# Fitting a nanobody to a helical patch

A tyrosine is the lone aromatic residue in a mostly helical patch on indole-3-glycerol phosphate synthase from Clostridia, an enzyme of tryptophan biosynthesis. That patch is our target, and the binder is a nanobody. Every structure here is a computed prediction, and every outcome is calculated from the modelled interface rather than measured.

Target: MILDEIVKAKRPQLELEKQNMPLTKIIEECSGKVTRDFKKVLGKEEISIIAEIKKASPSKGIIVEDFDPVGIAKIYESIDIDAVSVLTEKNFFKGSDKYISKVKGVNSKPILRKDFIIDTYQIYQSKFIGADAILLITAILKDKLKDYYNLAQSIGLQCLVEVHDEEELEIALEAGCSIVGINNRNLKDFTEDLKNTERIIKKIPEKVLVVSESAIKAPEDIRYLKELGVNAVLIGETFMRNIKDEYKLRDFIKQSKF

Starting nanobody: EVQLLESGGGEVQPGGSLRLSCAASGFTISTTEISWYRQAPGKQREWVSHISPDGSTVYAESVKGRFTISRDNAKNTLYLQMSSLRAEDTAVYYCARIYIENNKIGLVWGQGTLVTVKP

This is the structural model for those sequences.
Amino acid sequence: MILDEIVKAKRPQLELEKQNMPLTKIIEECSGKVTRDFKKVLGKEEISIIAEIKKASPSKGIIVEDFDPVGIAKIYESIDIDAVSVLTEKNFFKGSDKYISKVKGVNSKPILRKDFIIDTYQIYQSKFIGADAILLITAILKDKLKDYYNLAQSIGLQCLVEVHDEEELEIALEAGCSIVGINNRNLKDFTEDLKNTERIIKKIPEKVLVVSESAIKAPEDIRYLKELGVNAVLIGETFMRNIKDEYKLRDFIKQSKF
Amino acid sequence: EVQLLESGGGEVQPGGSLRLSCAASGFTISTTEISWYRQAPGKQREWVSHISPDGSTVYAESVKGRFTISRDNAKNTLYLQMSSLRAEDTAVYYCARIYIENNKIGLVWGQGTLVTVKP
Repeated sequence: MILDEIVKAKRPQLELEKQNMPLTKIIEECSGKVTRDFKKVLGKEEISIIAEIKKASPSKGIIVEDFDPVGIAKIYESIDIDAVSVLTEKNFFKGSDKYISKVKGVNSKPILRKDFIIDTYQIYQSKFIGADAILLITAILKDKLKDYYNLAQSIGLQCLVEVHDEEELEIALEAGCSIVGINNRNLKDFTEDLKNTERIIKKIPEKVLVVSESAIKAPEDIRYLKELGVNAVLIGETFMRNIKDEYKLRDFIKQSKF
Repeated sequence: EVQLLESGGGEVQPGGSLRLSCAASGFTISTTEISWYRQAPGKQREWVSHISPDGSTVYAESVKGRFTISRDNAKNTLYLQMSSLRAEDTAVYYCARIYIENNKIGLVWGQGTLVTVKP
């Protein structure tokens, strides 16, 4: 399973990171860092769009050959999106922690660090590198989710808590999570089905913000999700494959926001 | 009130051993990110070792294999077992914990304990 492979590869990377940048040094350098309000931009009446900066993925390979995260961030600043998601996972997504500060320097939107958090070190690290929000994956964290969520909140980071099914949703709701991401991709076989959002959202309290992730290819998909009560969509591949055509991106967004 | 009180410093010959203690009060050491630091005369304070709530440990390269960080949760006390001591280990040793309040993070320091390795 790809999630297990990513977690396995992350562990030795983290040991090296901890040695090179000790946690207390991170804390000394975090003084004065202020986060942008990720939750606020998702709570609007119209659908909110989280636009992703992603070079590659395990299922799709290289999506953008000439990858320029700063240039992409400038394009995202000029169009009507609400938040930016930045992949920082190095091996499978070809991301970098350094992209967060670079993107933040040219884009005013809240920045979600899209990575695989398996250790509380990464929560502190996320604030240090300038993220405004982090991804917490219920399938990875399980019974640790509540403690990780509380730690992130205590240092001013908001969380997108990802679930794949109803069992994971119950864990997320019990932890007190206020923003839930429903992943429409099956992690075992990579099949995608927007109806996964329909099944899960029925059990989410109205006060909890809902993000639908993966499988969003056309404005019609967004209209369907909005009718289900989804507050925001996270769009990666669709935007990355069309990043050189700003007119097409603007048209997509215009048809999606209503 | 939060306090950290280091002890166990003293004079030692090269190759010798010492065990430093950091008694914690006002918080529970087992749920806290906590480190040892040291400061040699005329130099900047440098990080030595860290222990996390889950028990995982990390060491600076200069002390790896010679120093061991541990804690006794029943005594609410952090330890640094130092062995194979060298002249360059001479410093005031401090414990420091992570402090979180009002979405801000910082460090709380103890008063330090002096370790002198004789030439």

Numbering runs sequentially along each chain, without an antibody scheme. Edited residues belong to the binder, and the residues they touch belong to the target. Each variant is built from and compared with the parent, the best design so far.

## Y99N and N103L

Q: In CDR3, Y99 has no steady target contact, while N103 rests on G156 and makes a backbone hydrogen bond with K127. What do asparagine at 99 and leucine at 103 do?

A: The variant is predicted to bind more tightly and becomes the parent. N99 also lacks a steady partner, and L103 trades the old contacts for packing against S154. Nonpolar contact may explain the gain, but neither edit is tested alone.

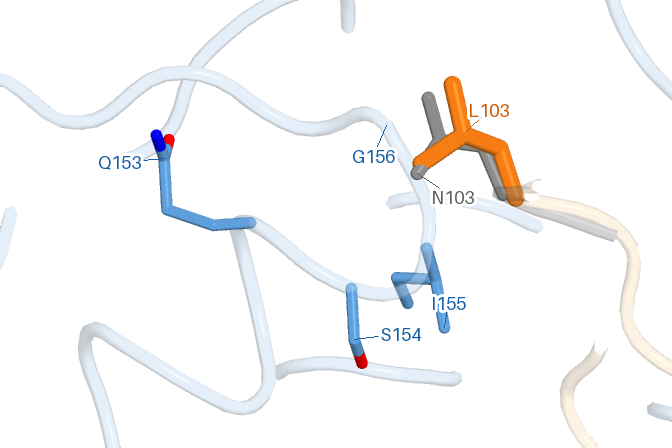
N103L, with the old side chain gray, the new one orange, and target Q153, S154, I155 and G156 blue. Only one of the repeated predictions is pictured each time, with dashes for its possible hydrogen bonds; some don't hold up in repeat predictions, and the text doesn't count them.

## I100K and L103I

Q: I100 lies against target S154 and I155, and L103 against S154. How do a charged lysine and a differently branched isoleucine fare there?

A: This pair is predicted to bind much more weakly, and no reliable pose emerges. Lysine's charge may sit poorly against nonpolar I155, though L103I could contribute.

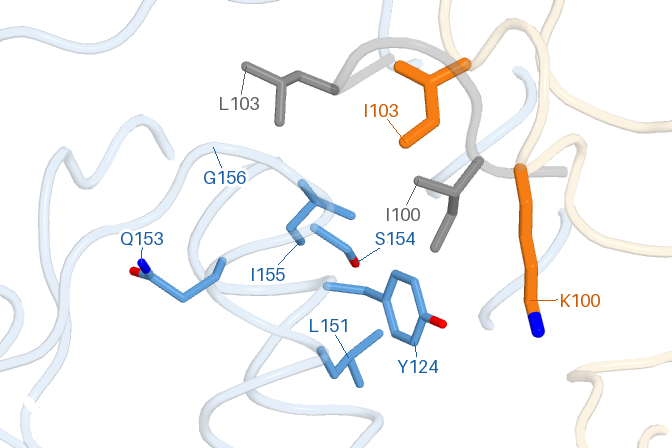
I100K and L103I on the parent's pose, near target S154 and I155.

## Y59E and L107Y

Q: Y59 in CDR2 grazes target Q19, while L107 in CDR3 sits against T24, I27 and E28. What if 59 turns acidic and 107 aromatic?

A: The result is predicted to bind far more weakly, with its placement uncertain. Tyrosine may crowd the target helix, but this variant cannot separate the edits.

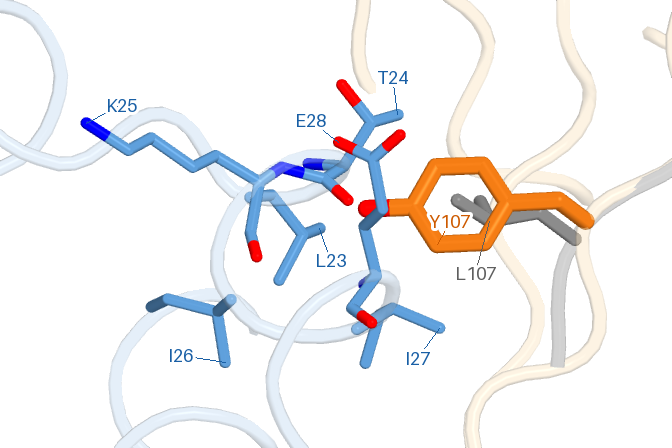
L107Y on the parent's pose, beside target T24, I27 and E28.

## E33D, I98L and G106T

Q: E33 in CDR1 touches target L23 and Y124 and hydrogen-bonds to T120. In CDR3, I98 meets L23, I27 and Y124, and G106 brushes I27. What comes of shortening the acid, moving a branch and adding a threonine?

A: Together they give a variant predicted to bind much more weakly. It has no dependable pose, so aspartate falling short of T120 is only one possibility.

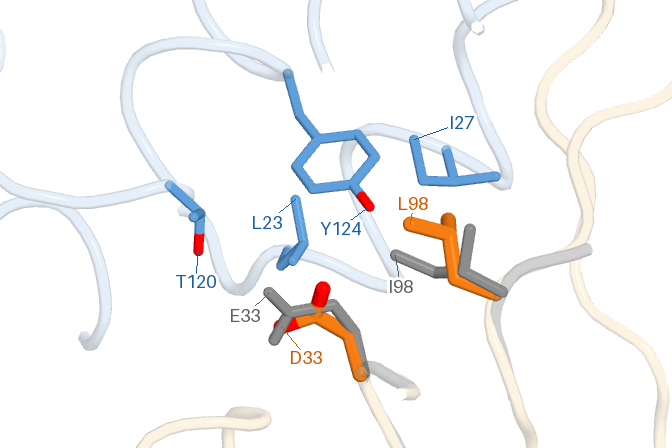
E33D and I98L on the parent's pose, with target L23, I27, T120 and Y124.

## V58W, I98M and I100Y

Q: V58 in CDR2 contacts target K18 and Q19. I98 covers L23, I27 and Y124, and I100 covers S154 and I155. What happens with longer or bulkier side chains?

A: The nanobody is predicted to bind far more weakly and cannot be placed reliably. The large rings may hold the surfaces apart.

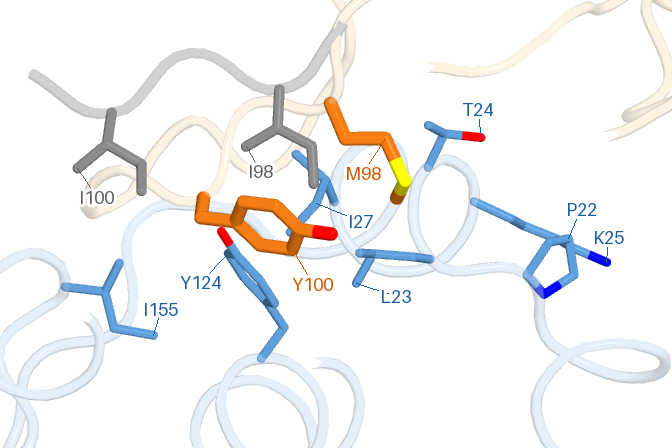
I98M and I100Y on the parent's pose, near target L23, I27, Y124 and I155.

## L107Y

Q: L107 leans on target T24, I27 and E28. What does tyrosine do here by itself?

A: This edit is enough: the variant is predicted to bind much more weakly, without a clear pose. A long, rigid ring probably fits this spot poorly.

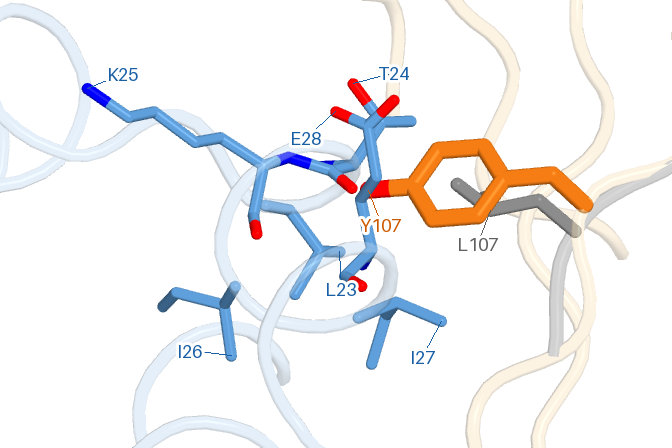
L107Y on the parent's pose, along target L23 through E28.

## L107I

Q: Isoleucine matches leucine in size and greasiness. How does it serve against target T24, I27 and E28?

A: It too is predicted to bind far more weakly, with no settled placement. Shape seems to matter, perhaps because branching beside the backbone alters the packing or the loop's conformation.

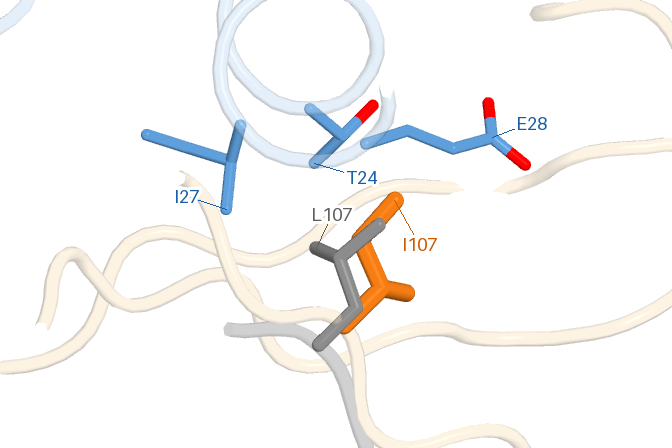
L107I on the parent's pose, facing target T24, I27 and E28.

## S35K, S56R and I100Q

Q: S35 in CDR1 skims target T24, S56 in CDR2 skims K18, and I100 rests on S154 and I155. What follows from two positive charges and a polar amide?

A: The combination is predicted to bind much more weakly and yields no trustworthy pose. Crowding, charge repulsion and lost nonpolar packing are all plausible causes.

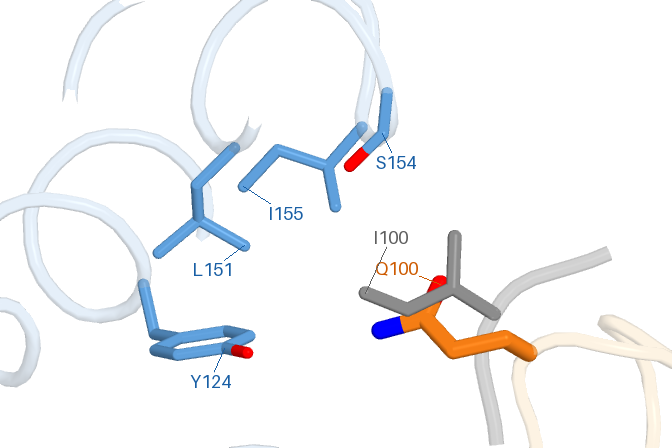
I100Q on the parent's pose, among target Y124, L151, S154 and I155.

## S35G and L107D

Q: S35 lightly touches target T24, and L107 contacts T24, I27 and E28. What if the first loses its side chain and the second becomes acidic?

A: This variant is predicted to bind far more weakly, its pose unresolved. Aspartate may be repelled by E28 and offers I27 little nonpolar surface, although glycine could also matter.

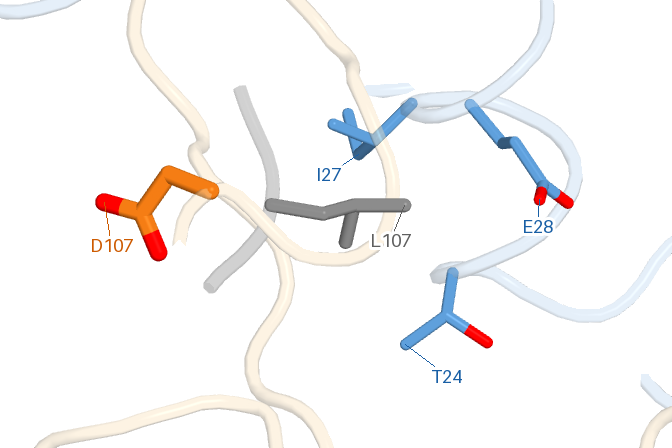
L107D on the parent's pose, next to target T24, I27 and E28.

## S56R

Q: S56 only just reaches target K18. Does arginine alone make a difference at this edge of the interface?

A: It does, and the nanobody is predicted to bind much more weakly. With no reliable pose to inspect, repulsion from K18 or excess bulk remains an inference.

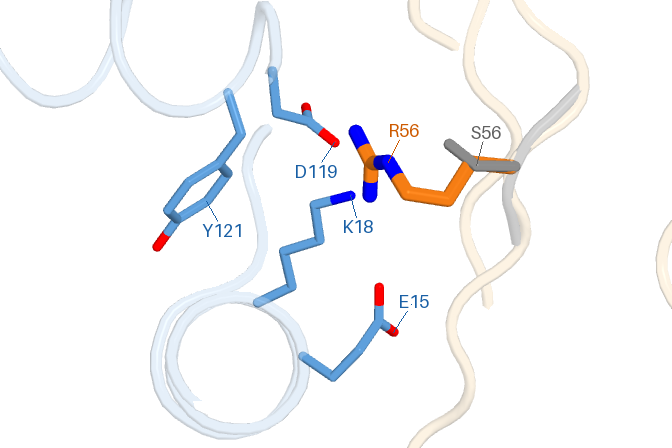
S56R on the parent's pose, near target E15, K18, D119 and Y121.

## Y59N and L107A

Q: Y59 brushes target Q19, and L107 lies across T24, I27 and E28. What does shrinking both do?

A: The trimmed variant is predicted to bind far more weakly and lacks a convincing pose. Alanine may leave a gap. Every replacement at 107 is consistent with a need for leucine's shape, though Y59N is not ruled out here.

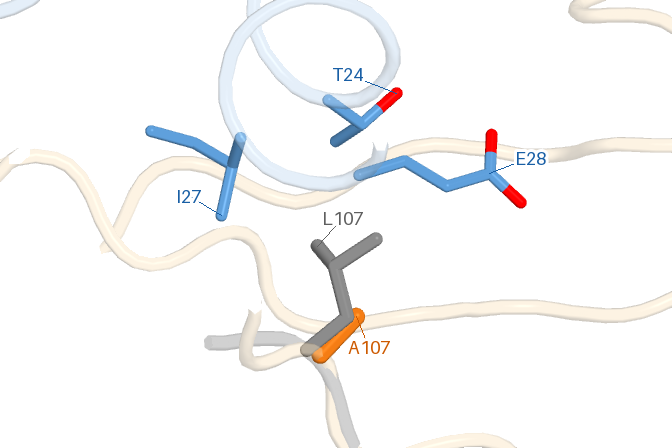
L107A on the parent's pose, with target T24, I27 and E28.

## S35Y, V58Y and G106L

Q: S35 and G106 graze target T24 and I27 respectively, while V58 meets K18 and Q19. How does enlarging all three turn out?

A: With these edits the design is predicted to bind much more weakly, in no well-defined orientation. The added bulk may exceed the space available.

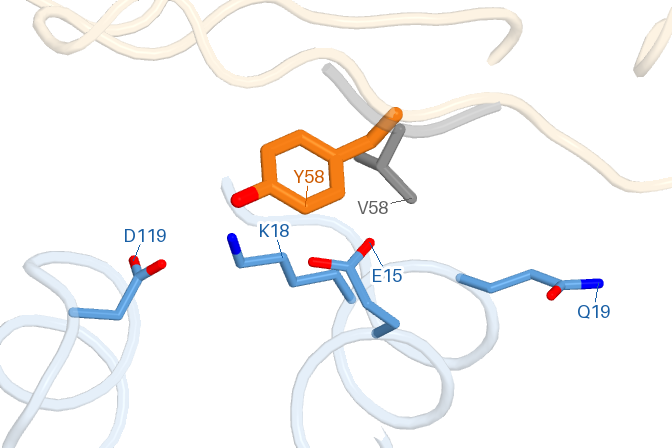
V58Y on the parent's pose, beside target E15, K18, Q19 and D119.

## I98L, I100T and G106S

Q: I98 touches target L23, I27 and Y124, I100 touches S154 and I155, and G106 skims I27. What do a leucine and two small hydroxyl side chains bring?

A: They leave the nanobody predicted to bind far more weakly, with its position in doubt. Threonine may supply too little nonpolar surface for I155, but the cause is not isolated.

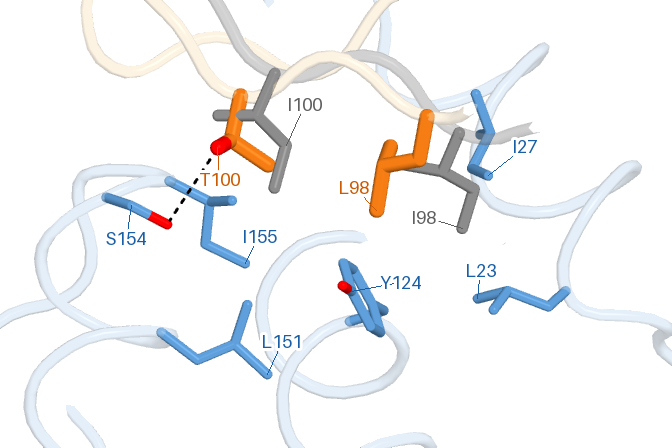
I98L and I100T with target L23, I27, Y124, S154 and I155.

## V58A, I105A and G106T

Q: V58 rests on target K18 and Q19, I105 in CDR3 rests on I27 and I155, and G106 brushes I27. What happens with two alanines and a threonine?

A: The variant is predicted to bind much more tightly, and all three edits pass into the parent. The pose shifts. A58 now meets target P22, while A105 nestles against I27 and Y124 and forms a backbone hydrogen bond with Y124. T106 still only grazes I27.

In the binder's framework, Y37 now hydrogen-bonds to the backbone of target T24 and gains contact with E28, and binder W47 reaches target K25. Binder E33 lets go of L23 and Y124. Smaller side chains may permit this new seating, but no single edit can take the credit.

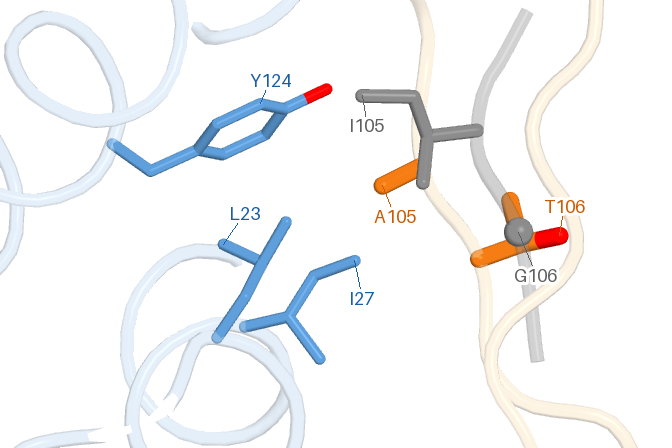
I105A and G106T near target L23, I27 and Y124, with the old binder laid onto the new pose.

## H50V, L103R and T106Y

Q: In this parent, H50 in CDR2 touches target P22 and T24 and hydrogen-bonds to T24. L103 now lies against T120 and D147, and T106 skims I27. How do valine, arginine and tyrosine compare?

A: This set is predicted to bind far more weakly, with no credible pose. Valine cannot replace histidine's side-chain hydrogen bonding, which may outweigh any attraction between arginine and D147. Crowding is also possible.

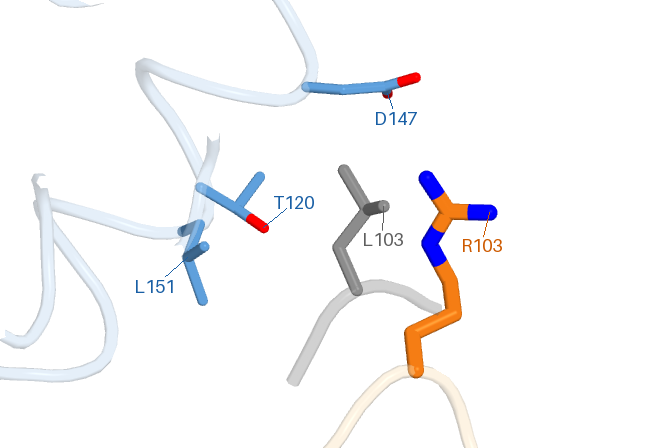
L103R on the parent's pose, near target T120, D147 and L151.

## I98L

Q: I98 now contacts target L23, T24 and I27. What does leucine do as the only edit?

A: The variant is predicted to bind more tightly and becomes the parent. L98 packs only against L23, and binder S35 loses its packing on T24, so the contacts do not explain the gain. The earlier losses involving I98L came with other edits and a different parent, so they were a poor guide to its effect here.

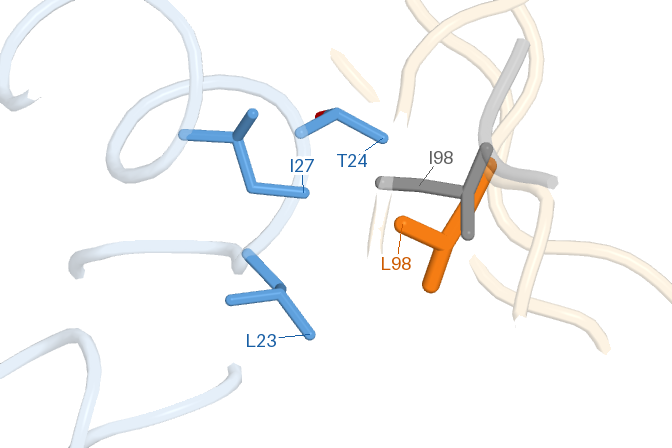
I98L beside target L23, T24 and I27.

## E33D, A58S and A105P

Q: E33 grazes target T24, A58 sits on P22, and A105 touches I27 and Y124, with a backbone hydrogen bond to the latter. What do aspartate, serine and proline change?

A: The design is predicted to bind much more weakly, and its pose becomes uncertain. Proline restricts the backbone and has no amide hydrogen, so it may disrupt the bond to Y124, though the other edits could share the blame.

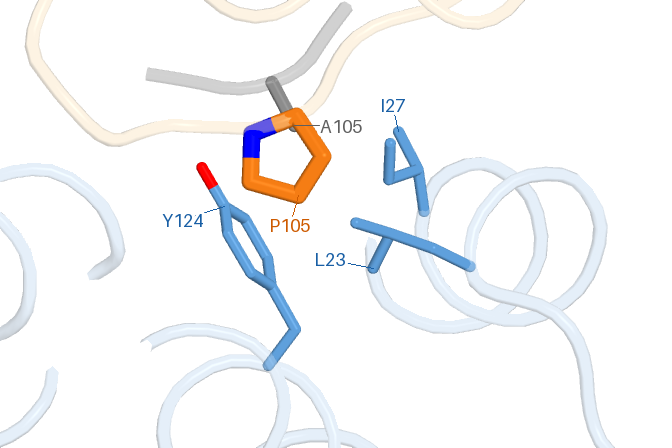
A105P on the parent's pose, with target L23, I27 and Y124.

## What the predictions favor

The best design carries V58A, I98L, Y99N, N103L, I105A and G106T, and is predicted to bind much more tightly than the starting nanobody.

Final sequence: EVQLLESGGGEVQPGGSLRLSCAASGFTISTTEISWYRQAPGKQREWVSHISPDGSTAYAESVKGRFTISRDNAKNTLYLQMSSLRAEDTAVYYCARLNIENLKATLVWGQGTLVTVKP

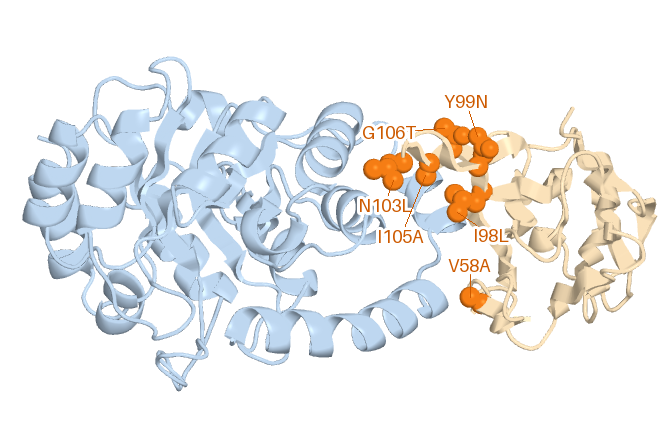
The whole final complex, with the target pale blue, the binder pale orange, and side chains that differ from the start as orange spheres.

The predictions favor hydrogen-bonding partners around target T24, supplied by binder S35, Y37 and H50. Aromatic framework residues flank them, with W47 against target P22 and K25, and Y37 and W109 against target E28.

Small side chains suit binder positions 58 and 105, at least alongside T106: alanine at 58 meets target P22, and alanine at 105 meets I27 and Y124 with a backbone hydrogen bond. Leucine is favored at 98 against L23, at 103 against T120 and D147, and at 107 against T24.

The clearest edits to avoid are L107Y, L107I and S56R, each predicted to weaken binding greatly on its own, although all were tried before the pose shifted. Bulk at 35 or 58, polar replacements at 100, valine at 50 and proline at 105 also look unfavorable, but that evidence comes only from combined edits.